Side-chain swaps in an antibody Fv against a barstar domain-containing protein

The target is a barstar (barnase inhibitor) domain-containing protein: MKNKIHYILKQNIDEILSSEDFVILFDGKKIRNKNELFSFLEETMDLPDSDNWSSLIDWLTDLSWLKADKYAFVFDNYNSFLADDFVSKELFLEILKEDVLPWWENDAKKYVVGGVAKSFQVYIIKND

The starting Fv, numbered sequentially along each chain, is: VH: EVQLVQSGAEVKKPGASVKVSCKASGYTRTYYEMHWVRQAPGQGLEWIGYIFPVDGYTTYARKFQGRVTMTADTSTSTVYMELSSLRSEDTAVYYCARSPPLKHRGFDYWGQGTLVTVSS VL: DVQVTQSPSSLSASVGDRVTITCRSSQSLVRGIGINYLSWYLHKPGKAPQLLIYEASTRASGVPDRFSGSGSGTDFTLTISSLQPEDFATYYCQQRLSDPLTFGQGTKVEIK

All structures and binding effects described here are predictions, and none has been measured.

What does heavy-chain Tyr31His do?

Result: By the model, the candidate is about as likely to bind as the start, which remains the baseline. Tyrosine rests against target Leu91, Glu94 and Ile95 and hydrogen-bonds to Asp99. Histidine keeps these contacts and adds a hydrogen bond to Glu94, so either polar ring appears to suit this helix.

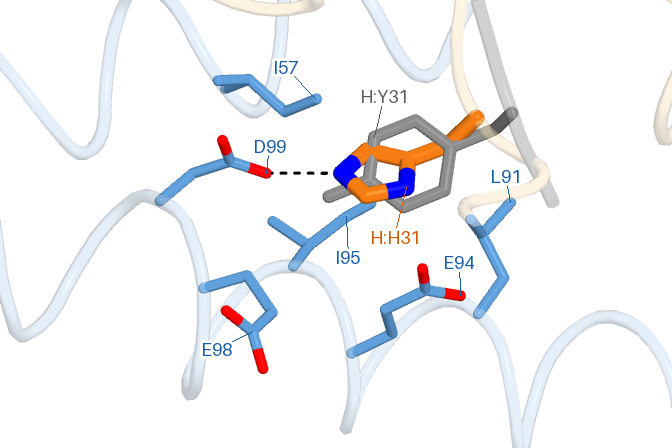
Heavy-chain Tyr31His near target Leu91, Glu94 and Asp99, with the old side chain gray, the new one orange and target residues blue. Only one of the repeated predictions is pictured each time, with dashes for its possible hydrogen bonds; a bond that most other predictions lack is treated as absent in the text.

How does light-chain Ile33Glu fare?

Result: The predicted chance of binding hardly moves, and the baseline stays. Isoleucine lies against target Trp104, whereas glutamate only grazes Ser64, Val112 and Val113. The nonpolar contact with Trp104 therefore seems dispensable.

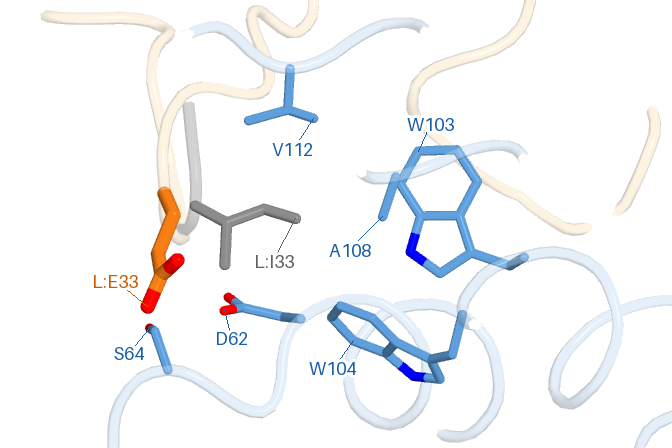
Light-chain Ile33Glu near target Ser64, Trp104 and Val112.

What about heavy-chain Tyr31Ile/Leu102Tyr with light-chain Ile35Trp?

Result: The model finds this candidate less likely to bind. Heavy-chain Ile31 loses the hydrogen bond to target Asp99 and scarcely reaches that helix, although heavy-chain Tyr102 bonds to Asp99 instead, leaving Thr61. Light-chain Trp35 covers target Trp103 and Val112 as isoleucine does. The salt bridge from heavy-chain Arg105 to target Asp107 also goes, and no single swap can be blamed.

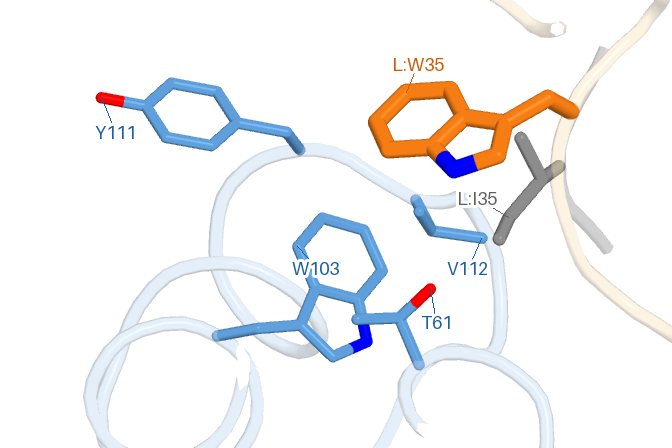
Light-chain Ile35Trp beside target Trp103 and Val112.

What follows from heavy-chain Asp55Ile?

Result: Binding becomes far less likely, by the model. Aspartate forms a salt bridge with target Lys34, which a nonpolar isoleucine cannot do. Losing that pairing is a plausible cause, but the candidate cannot be placed reliably on the target, so its contacts are unknown.

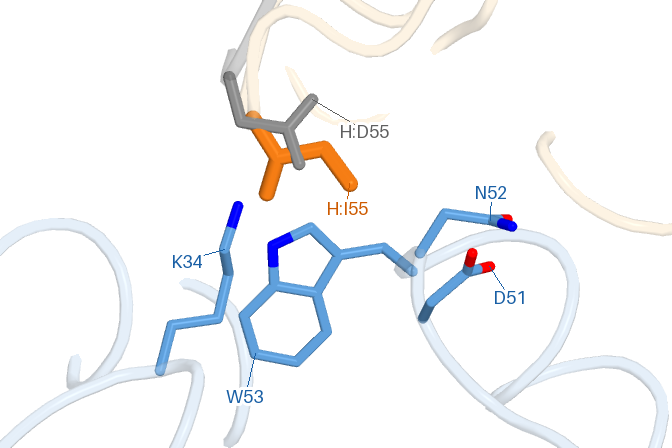
Heavy-chain Asp55Ile, laid onto the baseline's pose, near target Lys34 and Trp53.

How does heavy-chain Tyr57His do with light-chain Gly32Ser/Tyr37Ala?

Result: This combination is predicted to be less likely to bind. Heavy-chain His57 retains the contact with target Asn52, and light-chain Ser32 hydrogen-bonds to target Asp62 and Ser64, which glycine only brushes. Light-chain Ala37, however, loses tyrosine's packing and hydrogen bond with target Asp58. That loss may outweigh the new bonds, though the swaps are not tested separately.

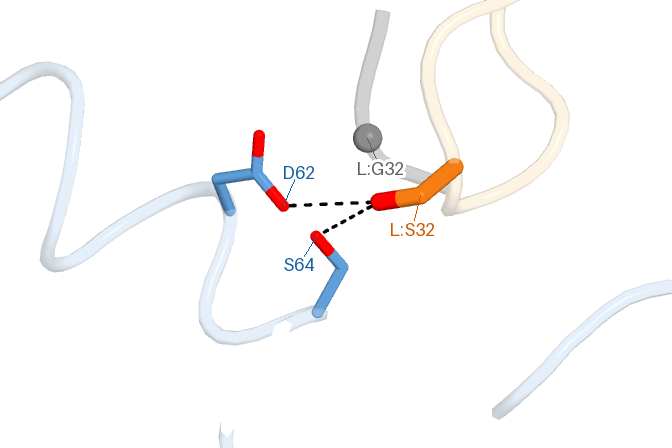
Light-chain Gly32Ser beside target Asp62 and Ser64.

What happens with heavy-chain Tyr31His/Leu102Pro and light-chain Ile33Glu?

Result: The model rates this candidate more likely to bind, and it becomes the baseline. Heavy-chain His31 preserves the hydrogen bond to target Asp99, while heavy-chain Pro102 keeps leucine's contact with target Thr61 but not Ile57. Light-chain Glu33 trades target Trp104 for a salt bridge with Lys118, and light-chain Tyr37 lets go of target Asp58. The histidine and glutamate are each neutral alone, so the gain may come from proline stiffening the loop or from the swaps acting together.

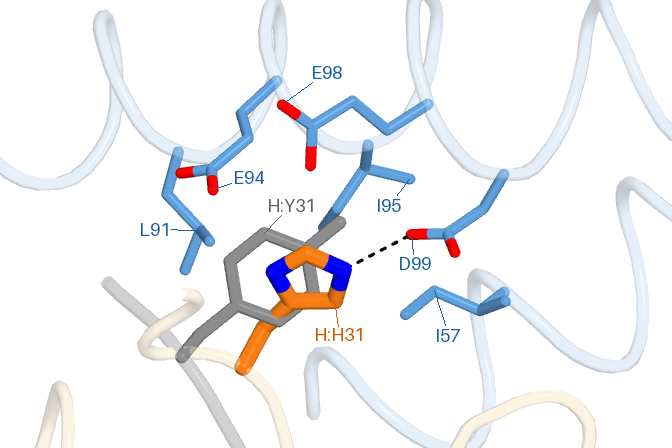
Heavy-chain Tyr31His near target Leu91, Glu94 and Asp99.

What is the effect of heavy-chain Pro102Lys?

Result: In the model, this candidate is far less likely to bind. Lysine leaves target Thr61, lies against Ile57 and forms a salt bridge with Asp99. These contacts look favorable and do not explain the drop. Proline's backbone constraint may matter more than another charge at an aspartate that already has partners.

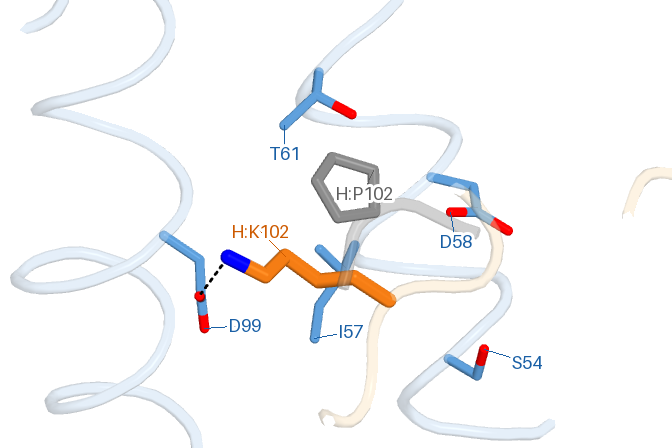
Heavy-chain Pro102Lys among target Ile57, Thr61 and Asp99.

How does light-chain Leu101Ile compare?

Result: Binding is predicted to be more likely, and the swap joins the baseline. Neither side chain makes lasting contact with the target. Elsewhere, heavy-chain Asp55 meets target Trp53 and heavy-chain Lys103 hydrogen-bonds to target Ser55, while light-chain Glu33 loses its salt bridge. The effect is presumably indirect, with isoleucine's different branching perhaps adjusting neighboring loops.

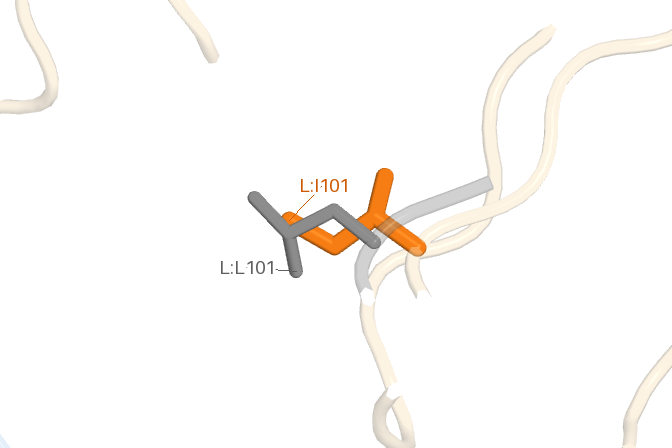
Light-chain Leu101Ile, with no target residue close enough to draw.

What does heavy-chain Tyr57Ala change?

Result: It leaves the Fv less likely to bind, by the model. In this baseline, tyrosine leans on target Asn52 and hydrogen-bonds to it. Alanine loses both interactions, which suggests that this target loop needs a side chain long enough to reach it.

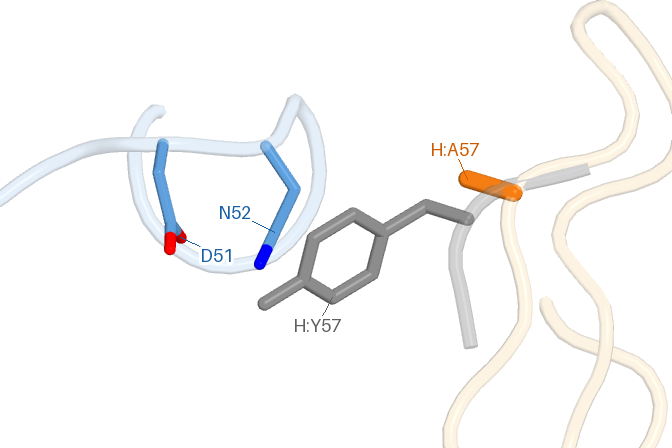
Heavy-chain Tyr57Ala beside target Asp51 and Asn52.

What about heavy-chain His31Tyr/Pro102Leu with light-chain Gly32Ser?

Result: The model judges the candidate less likely to bind. The restored tyrosine still bonds to target Asp99, the leucine touches target Thr61 and Trp103 as proline now does, and the serine bonds to target Ser64. However, light-chain Glu33 comes close to the like-charged target Asp62, and heavy-chain Lys103 loses its bond to target Ser55. Repulsion or a looser loop could each contribute.

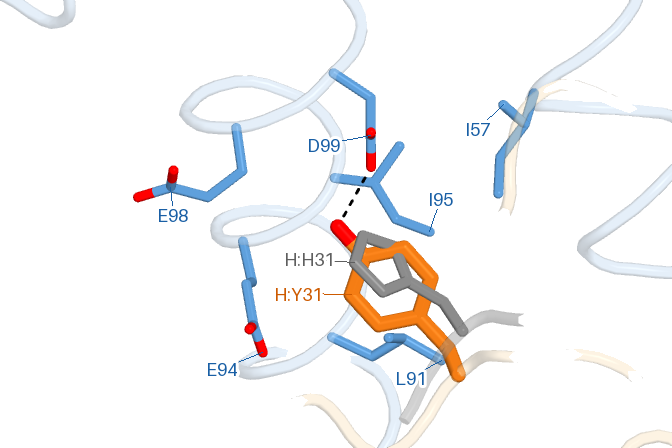
Heavy-chain His31Tyr near target Leu91, Ile95 and Asp99.

How does heavy-chain Pro101Leu fare?

Result: The candidate is more likely to bind, by the model, and is carried forward as the baseline. Proline touches target Ile57, while leucine spans both Ile57 and Ser54, probably filling this patch more fully. Hydrogen bonds also appear from heavy-chain His31, Tyr50 and Arg105 to target Glu94, Ser54 and Tyr111, respectively.

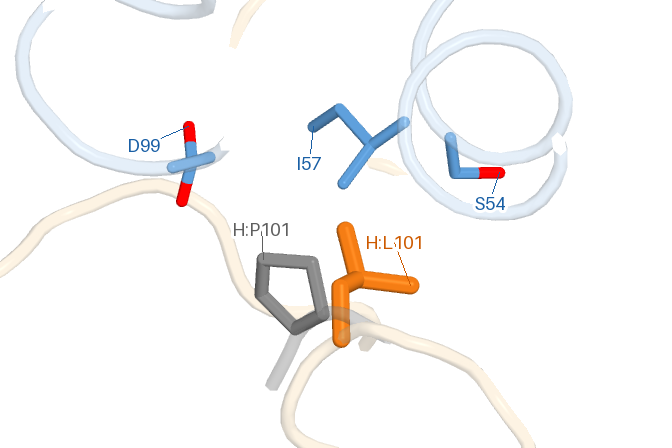
Heavy-chain Pro101Leu beside target Ser54 and Ile57.

What comes of heavy-chain Glu33Leu/His104Trp with light-chain Gly32Tyr?

Result: Together they make binding less likely in the model. Heavy-chain Trp104 extends histidine's contact with target Trp103 to Tyr111 and Val112, and light-chain Tyr32 reaches target Pro48, Trp59 and Trp65. But heavy-chain Leu33 cannot make glutamate's hydrogen bond to target Ser54, and heavy-chain Tyr50, Asp55 and Lys103 lose their polar links to target Ser54, Lys34 and Ser55. The added aromatic surface apparently does not compensate.

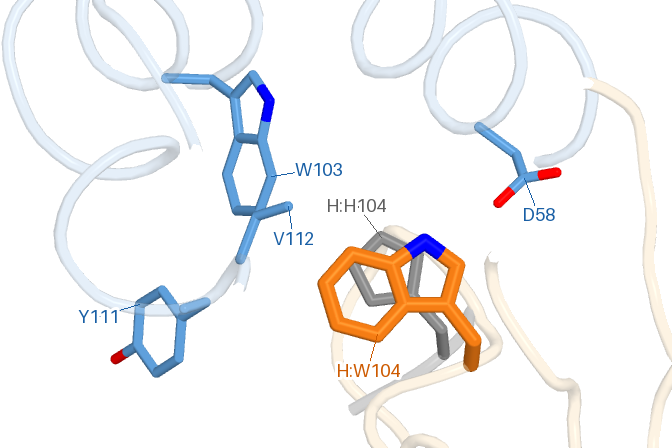
Heavy-chain His104Trp near target Trp103, Tyr111 and Val112.

What does light-chain Arg31Lys do?

Result: The modelled likelihood of binding falls. Arginine forms salt bridges with target Asp58 and Asp62 while resting on Trp59. Lysine keeps Asp58 and Trp59 but misses Asp62, suggesting that arginine's broad guanidinium group matters as well as its charge.

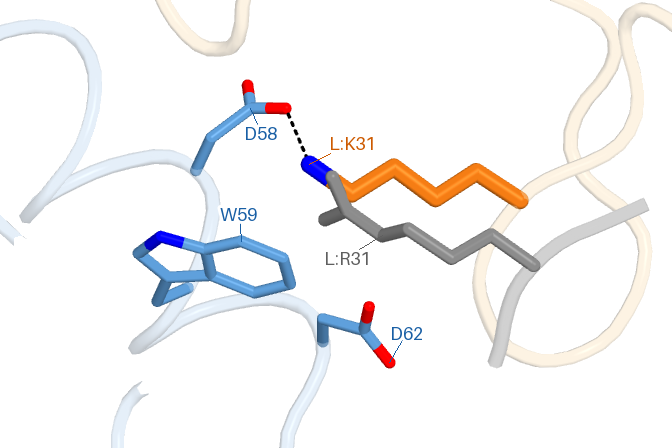
Light-chain Arg31Lys beside target Asp58, Trp59 and Asp62.

What is the effect of light-chain Glu55Ile?

Result: The prediction is a candidate far less likely to bind. Glutamate only skims target Tyr111 and Val112, and isoleucine skims Tyr111, so local contacts do not explain so large a change. Heavy-chain His31 and Tyr50 lose hydrogen bonds to target Glu94 and Ser54, hinting at a wider shift in the fit.

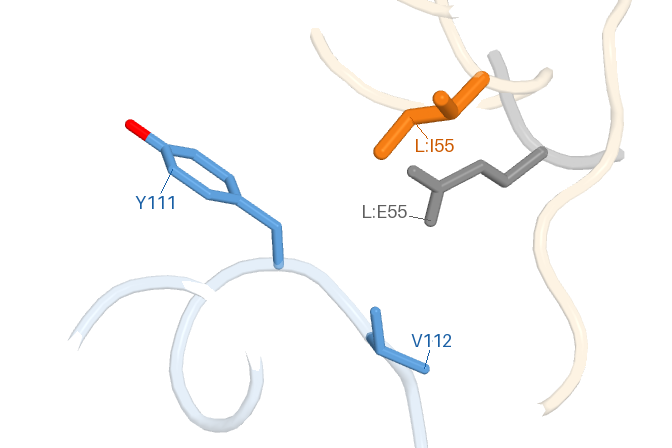
Light-chain Glu55Ile near target Tyr111 and Val112.

How does heavy-chain Tyr50Trp do with light-chain Arg31Pro/Ile35Leu?

Result: By the model, this candidate is less likely to bind. Heavy-chain Trp50 touches target Ser54 without tyrosine's hydrogen bond, and light-chain Leu35 keeps the contact with target Val112. Light-chain Pro31 gives up arginine's hold on target Asp58, Trp59 and Asp62. A cost there would agree with the lysine candidate, but the proline is not tested alone.

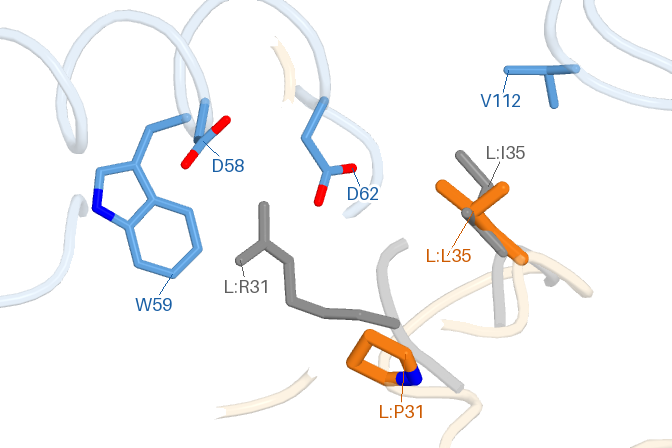
Light-chain Arg31Pro/Ile35Leu near target Asp58, Trp59, Asp62 and Val112.

The best design overall carries heavy-chain Tyr31His/Pro101Leu/Leu102Pro and light-chain Ile33Glu/Leu101Ile, and by the model it is far more likely to bind than the start. Its sequence is: VH: EVQLVQSGAEVKKPGASVKVSCKASGYTRTHYEMHWVRQAPGQGLEWIGYIFPVDGYTTYARKFQGRVTMTADTSTSTVYMELSSLRSEDTAVYYCARSPLPKHRGFDYWGQGTLVTVSS VL: DVQVTQSPSSLSASVGDRVTITCRSSQSLVRGEGINYLSWYLHKPGKAPQLLIYEASTRASGVPDRFSGSGSGTDFTLTISSLQPEDFATYYCQQRLSDPITFGQGTKVEIK

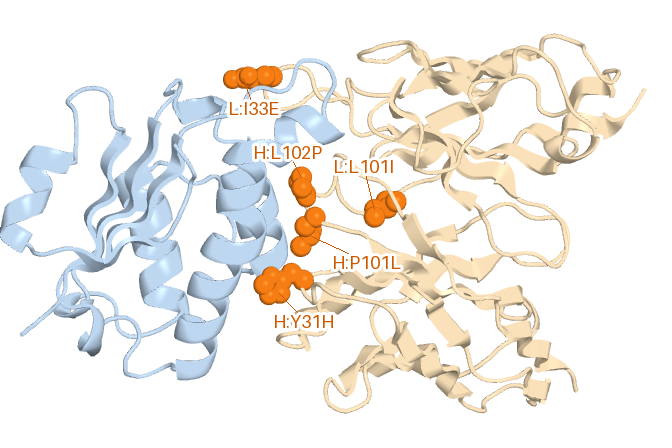
The whole final complex, with the target pale blue, the binder pale orange and side chains that differ from the start as orange spheres.

The predictions favor a binder that pairs with this target's charges: light-chain Arg31 with target Asp58 and Asp62, heavy-chain Arg29 with target Asp99, and heavy-chain Asp55 with target Lys34. They favor a polar ring at heavy-chain position 31 for target Asp99, heavy-chain Tyr57 against target Asn52, and hydrogen bonds from heavy-chain Glu33, Tyr50 and Lys103 to target Ser54 and Ser55.

For packing, they favor heavy-chain Leu101 over target Ile57 and heavy-chain Pro102 by target Thr61 and Trp103. Light-chain Glu55 and Ile101 are preferred despite having little or no direct contact. The predictions argue against making the acidic position 55 of either chain nonpolar, putting lysine at heavy-chain 102 or light-chain 31, cutting heavy-chain 57 back to alanine, and giving up polar contacts for aromatic bulk.